Side-chain changes in a minibinder against a CysB-like regulator

The target was a CysB-like transcriptional regulator from Blautia, possibly a single domain of the full protein. Its binding site combined an exposed strand with a hydrophobic patch bordered by charged residues.

Target sequence: MISLKKDEYKAVLPVDHPLAEKKLLDYEDLNDQSFLLLEHGGKTEVSELLEKNHAHPNIRFTTWEDYAIMSMVERGLGVGVLPDMILRRIPYQIAIRSFRNPYFREIGLVMKDRTKLTPATRKFIEYLTINERLERL

Starting binder, 88 residues: GMSPFDELLAKLDAMVEDGKLPPDAAEFVRSFVSGRDARLLDTDENAIYFAVDGEAVAVAYDPERPKIPNVAIYHGPRLDAFMNKRQN

Co-folded model of the target and the binder:
Amino acid sequence: MISLKKDEYKAVLPVDHPLAEKKLLDYEDLNDQSFLLLEHGGKTEVSELLEKNHAHPNIRFTTWEDYAIMSMVERGLGVGVLPDMILRRIPYQIAIRSFRNPYFREIGLVMKDRTKLTPATRKFIEYLTINERLERL
Amino acid sequence: GMSPFDELLAKLDAMVEDGKLPPDAAEFVRSFVSGRDARLLDTDENAIYFAVDGEAVAVAYDPERPKIPNVAIYHGPRLDAFMNKRQN
Repeated sequence: MISLKKDEYKAVLPVDHPLAEKKLLDYEDLNDQSFLLLEHGGKTEVSELLEKNHAHPNIRFTTWEDYAIMSMVERGLGVGVLPDMILRRIPYQIAIRSFRNPYFREIGLVMKDRTKLTPATRKFIEYLTINERLERL
Repeated sequence: GMSPFDELLAKLDAMVEDGKLPPDAAEFVRSFVSGRDARLLDTDENAIYFAVDGEAVAVAYDPERPKIPNVAIYHGPRLDAFMNKRQN
């Protein structure tokens, strides 16, 4: 991976979440919070962020899609951690907060194994392909 | 009769009781659809599919993490639009 830029990880919260009253978060603020883990079938940068900073959230749901995290946060299902770059000009009504001790990712050219899909995503694609049910919604 | 919302919740609860979905799937679905129009779309052995306010959602059993539901949310777009987001 060739690094081009650093991007800061931010907490994403429901707008009415008590933690949204804080200007800055500490990683221990995540402890025992219902947490939405962005994951691609293995250890991810968010999983590493949690481990390195000794945060122990209650991981309740996993998903592969950044926008699914934002959608679930907007509906009050939990809190998450996402890179600042993908949080610009979003249509979701969520609170975004910096950590006092920032954690960064490198932005660069990344080649992914695109054959790995989460169970729900794989089944959803199969459902849509076979029946085209989205066009009836 | 039973409303589409009640049919969704009844099927969800049956699947969790039968061990086809983890217990937290029920909490997710109930929280996600609360106060909204929702209806069951379909099921398979270890997944439930439902519509809510122009979104389509799949909640599935993940054998790699059997206690944690895996979730996909799809904004009524076709498979192609969903796949294009993944490649960016």

All structures and binding effects described here were computed, and none was measured. In the starting model, the binder's second helix lay against target F61, M72 and L77, while its fourth strand paired with the target backbone at T62. Each variant was made from the best design so far and compared with it.

D24S, in the second helix, lowered predicted affinity. The aspartate had formed a salt bridge with target R60, which a short, neutral serine could not replace. That loss was a plausible cause, although the variant could not be placed reliably on the target.

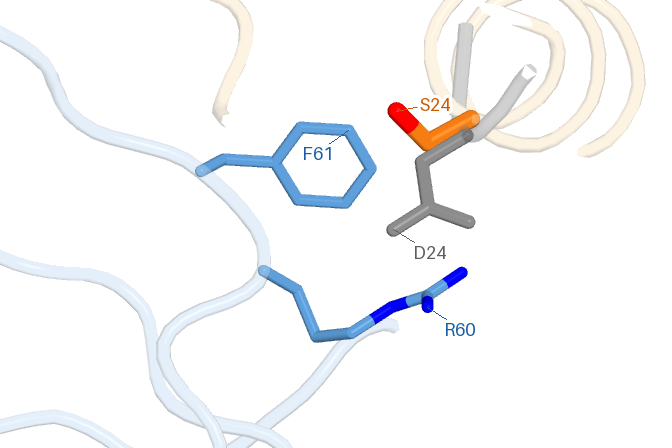
Binder mutation D24S beside target R60 and F61, with the old side chain gray, the new one orange and target residues blue. The close-ups each come from a single predicted structure, whose polar contacts are dashed; the discussion ignores those that don't recur across predictions.

Predicted affinity was also lower with F32L/R86L. Binder F32 had rested against target R75 and L77, whereas R86, in the third helix, had no stable contact. This pointed toward position 32, but the new pose was uncertain and the two effects were not separated.

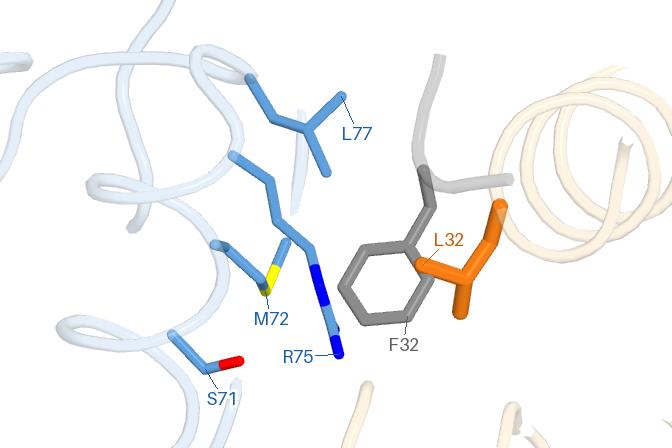
F32L with target S71, M72, R75 and L77.

I73Q/P77Y had lower predicted affinity than the start. In the fourth strand, I73 had packed against target A68 and made a backbone hydrogen bond to target Y67; binder P77 had no lasting partner. No dependable complex emerged. Polar glutamine may have suited the nonpolar contact poorly, though replacing the third-helix proline could also have mattered.

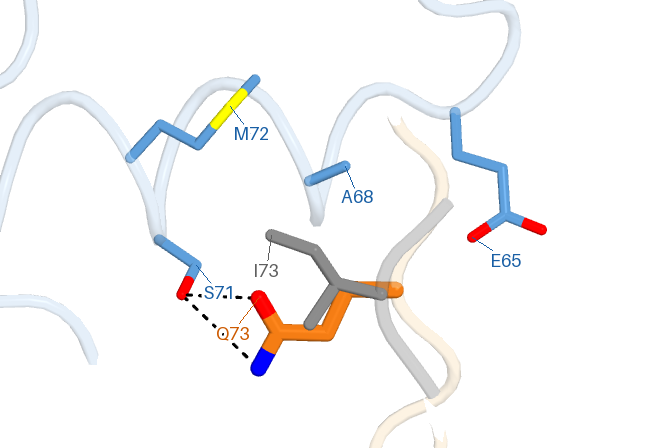
I73Q near target E65, A68, S71 and M72.

F32L alone lowered predicted affinity, so R86L was not needed for a loss. The binding geometry was again unresolved. Leucine remained hydrophobic, but probably could not cover target L77 and the long side chain of R75 as the flat aromatic ring had.

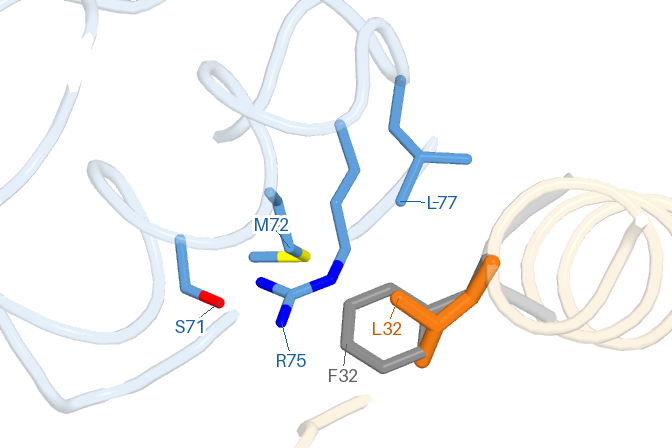
F32L overlaid on the earlier design's pose, with target S71, M72, R75 and L77.

With A56T/P69I, predicted affinity fell. Binder A56, in the third strand, had touched target F124, and loop residue P69 had packed on target F61 while pairing its backbone with T62. Proline may have held the loop in shape for this pairing, but no trustworthy pose was obtained, and either mutation could have been responsible.

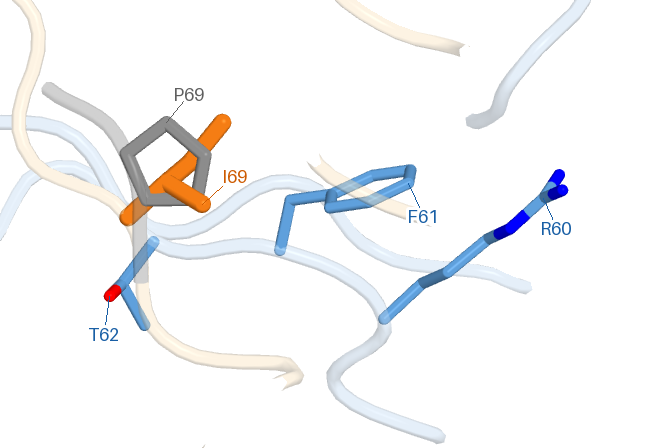
P69I beside target R60, F61 and T62.

V71K gave lower predicted affinity. This fourth-strand valine had packed against target M72 and made backbone hydrogen bonds to T62 and T63. The lysine's placement was uncertain, but it would probably have brought a charge into a hydrophobic part of the interface.

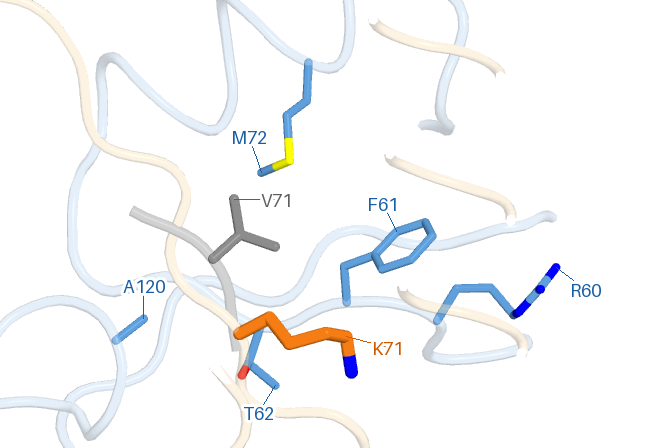
V71K overlaid on the earlier design's pose, near target F61, T62 and M72.

A58R made predicted affinity much higher and was carried forward. The third-strand alanine had packed on target F124, yet the arginine made no persistent target contact. Instead, the binder shifted: its F32 gained a backbone hydrogen bond to target R75, and its R65 packed against target E39, which also came close to the like-charged binder D62. The benefit may have come from this repositioning, since the arginine's own contacts did not explain it.

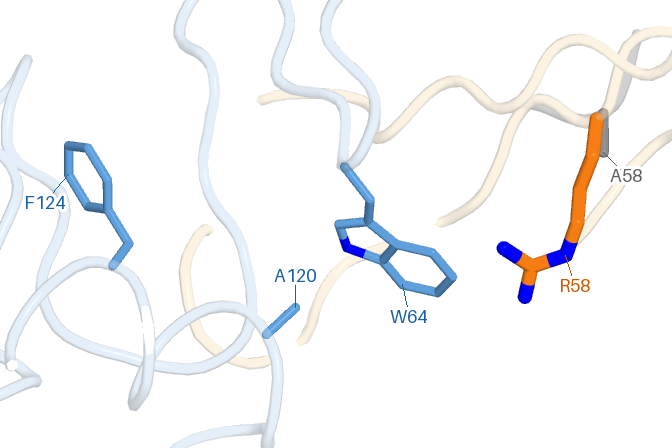
A58R with target W64, A120 and F124.

On the A58R background, D24W/E27Y sharply lowered predicted affinity. Both second-helix acids had formed salt bridges with target R60. The tryptophan instead lay against target R60 and F61, and the tyrosine against F61 and L77. Other contacts rearranged, with binder F32 reaching target S71 and binder R36 losing its packing on target R75. Added aromatic surface apparently did not compensate for the lost charge pairing.

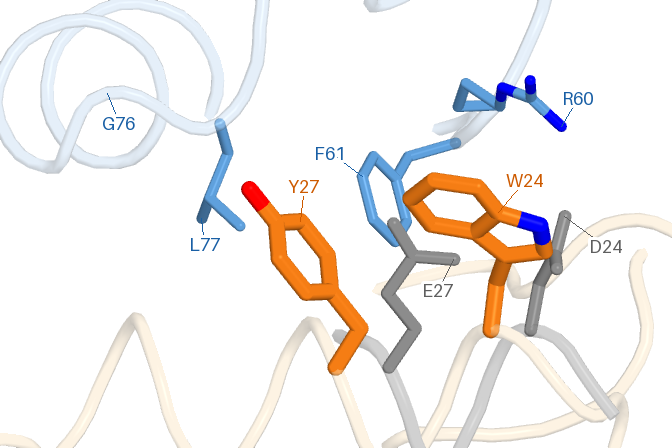
D24W/E27Y near target R60, F61, G76 and L77.

Predicted affinity was much lower for E27R/R78K too. At binder position 27, a salt bridge gave way to a positive charge near target R60. In the third helix, lysine kept the salt bridge that R78 had made to target E65, but lost the packing on that residue and a hydrogen bond to target Y67. Both the repulsion and the reduced contact could have contributed.

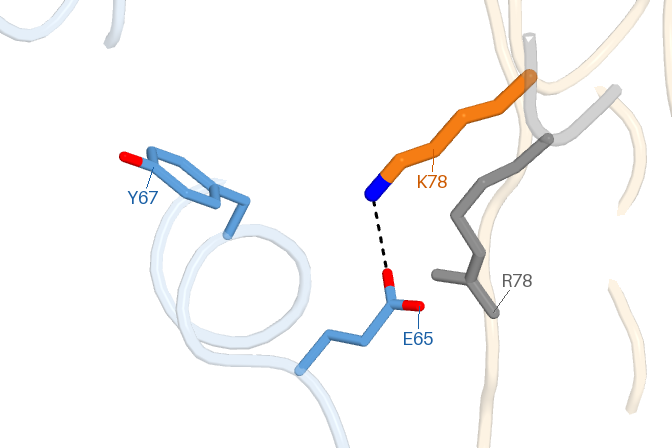
R78K beside target E65 and Y67.

I68Y/P69F brought a large drop in predicted affinity. These binder loop residues had both touched target F61, with I68 also reaching I59 and P69 bonding to the T62 backbone. Two aromatic rings may have crowded the approach to the paired strand, though no reliable structure showed this.

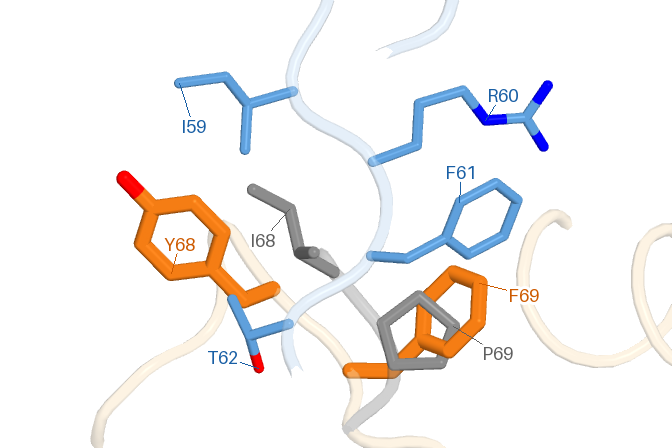
I68Y/P69F with target I59, R60, F61 and T62.

I73P left predicted affinity far below that of the best design so far. The isoleucine had supplied packing on target A68 and a backbone hydrogen bond to Y67. Proline lacks an amide hydrogen and fits strands poorly, so it probably distorted the fourth strand; the resulting pose was undetermined.

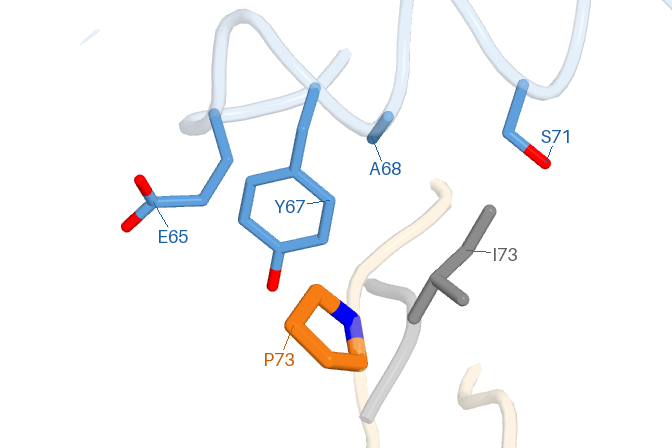
I73P overlaid on the earlier design's pose, with target E65, Y67, A68 and S71.

By itself, I68Y gave much lower predicted affinity, even with binder P69 intact. The variant had no well-defined placement. The surface of target I59 and F61 seemed to suit a compact aliphatic side chain better than a larger ring bearing a hydroxyl.

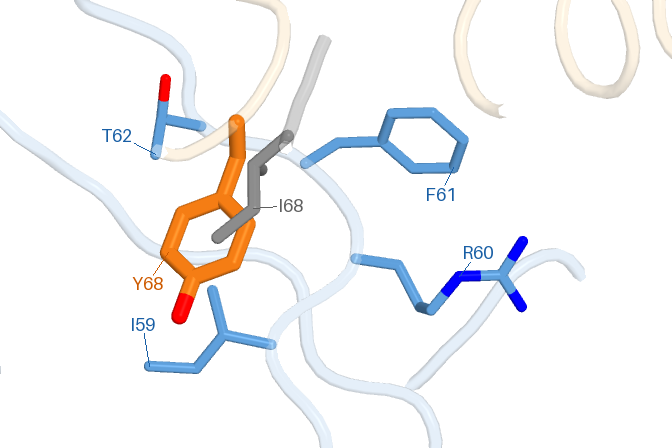
I68Y near target I59, R60, F61 and T62.

For V71F/H75V, predicted affinity was far lower. Binder V71 had sat against target M72 within the strand pairing, and loop residue H75 against target Y67. Phenylalanine may have been too bulky, or valine too short to replace the histidine ring. The modelled complex was too uncertain to distinguish these explanations.

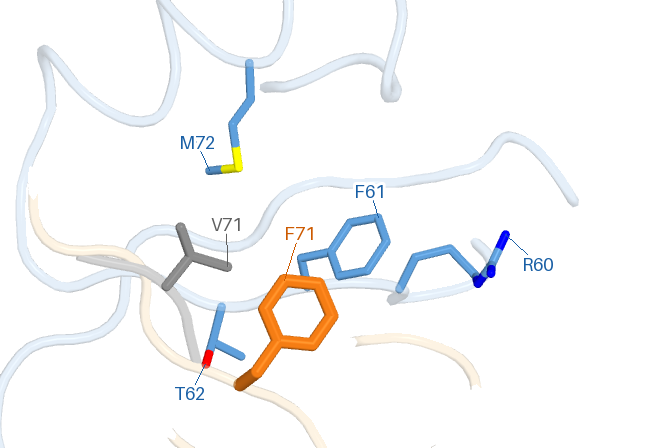
V71F overlaid on the earlier design's pose, beside target R60, F61, T62 and M72.

R58L greatly lowered predicted affinity and left the pose in doubt. Because the arginine had no stable target partner, direct contacts did not account for the loss. Its advantage over both alanine and leucine suggested an indirect role for a long, charged side chain on the third strand.

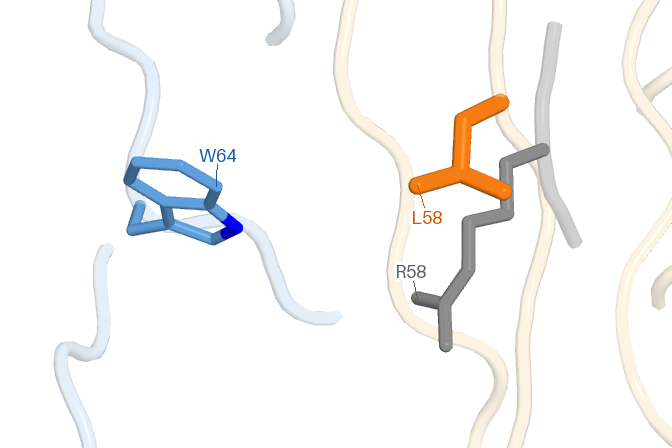
R58L with target W64.

S31R/S34P had higher predicted affinity and became the best design so far. In the second helix, R31 kept the serine's packing on target L77 and added a hydrogen bond to the backbone of target G76, despite approaching the positive R60. In the following loop, P34 grazed target R75, where serine had made no steady contact. Binder V71 also gained packing on target F61, while binder R65 lost its packing on target E39. The new hydrogen bond or a stiffer loop may have helped, but neither mutation was tested alone.

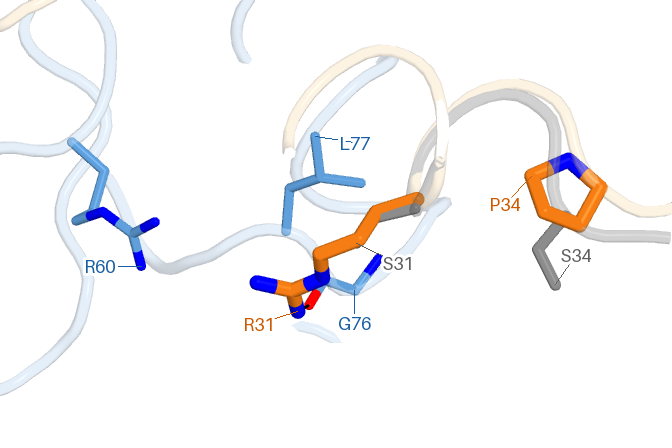
S31R/S34P beside target R60, G76 and L77.

Added to that design, R65N/R78N lowered predicted affinity. The binder's loop residue R65 and third-helix R78 had formed salt bridges with target E39 and E65, respectively. The shorter, neutral asparagines only brushed target E39 and Y67, suggesting that at least one of these charge pairs was useful.

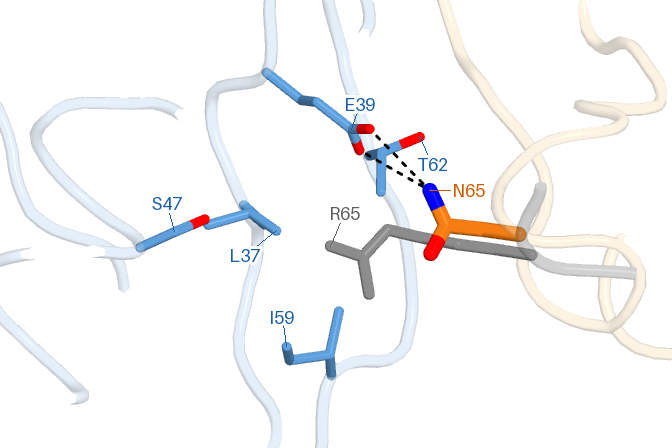
R65N with target L37, E39, S47, I59 and T62.

Predicted affinity was much lower with R65D/I73V. Aspartate at binder position 65 lost the salt bridge to target E39, while valine at 73 preserved the contact with target A68. Binder V71 lost its packing on target F61, and new contacts formed with target T62 and G41. Charge reversal seemed the likelier cause, although a cost from the smaller valine could not be excluded.

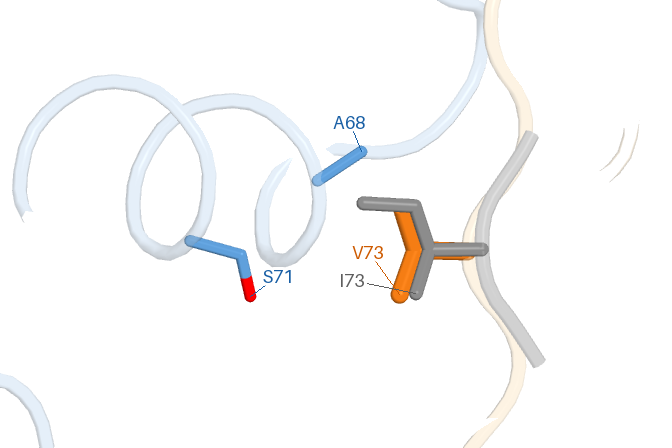
I73V near target A68 and S71.

The best design overall was S31R/S34P/A58R, with a confidently modelled interface and much higher predicted affinity than the start.

Final sequence: GMSPFDELLAKLDAMVEDGKLPPDAAEFVRRFVPGRDARLLDTDENAIYFAVDGEAVRVAYDPERPKIPNVAIYHGPRLDAFMNKRQN

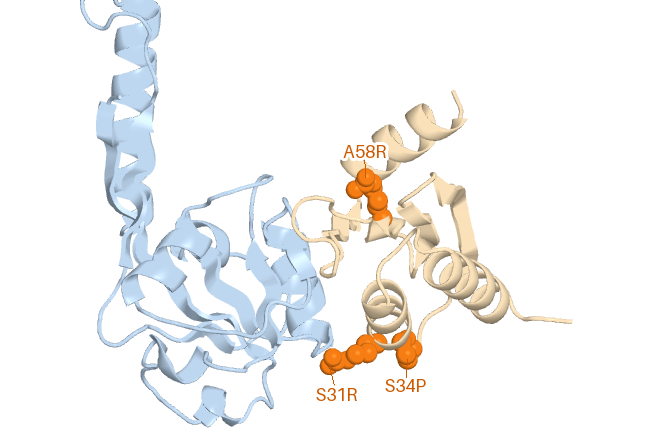
The final complex, with the target pale blue, the binder pale orange and side chains differing from the start as orange spheres.

Taken together, the predictions favored a binder that paired its backbone with target T62 and covered the surrounding hydrophobic surface. Aromatic F28 and F32 lay over target M72 and L77, while compact I68, P69 and V71 gathered around target F61, and I73 met target A68. At the rim, the preferred charges were complementary: acids at binder positions 24 and 27 near target R60, and arginines at 65 and 78 facing target E39 and E65. Arginine at 58 was favored without a clear contact, as was the combination of R31 and P34.

The single changes disfavored by the predictions were serine at binder position 24, leucine at 32 or 58, tyrosine at 68, lysine at 71 and proline at 73. Paired mutations also argued, less specifically, against adding aromatic bulk along the strand pairing and against removing or reversing the rim charges.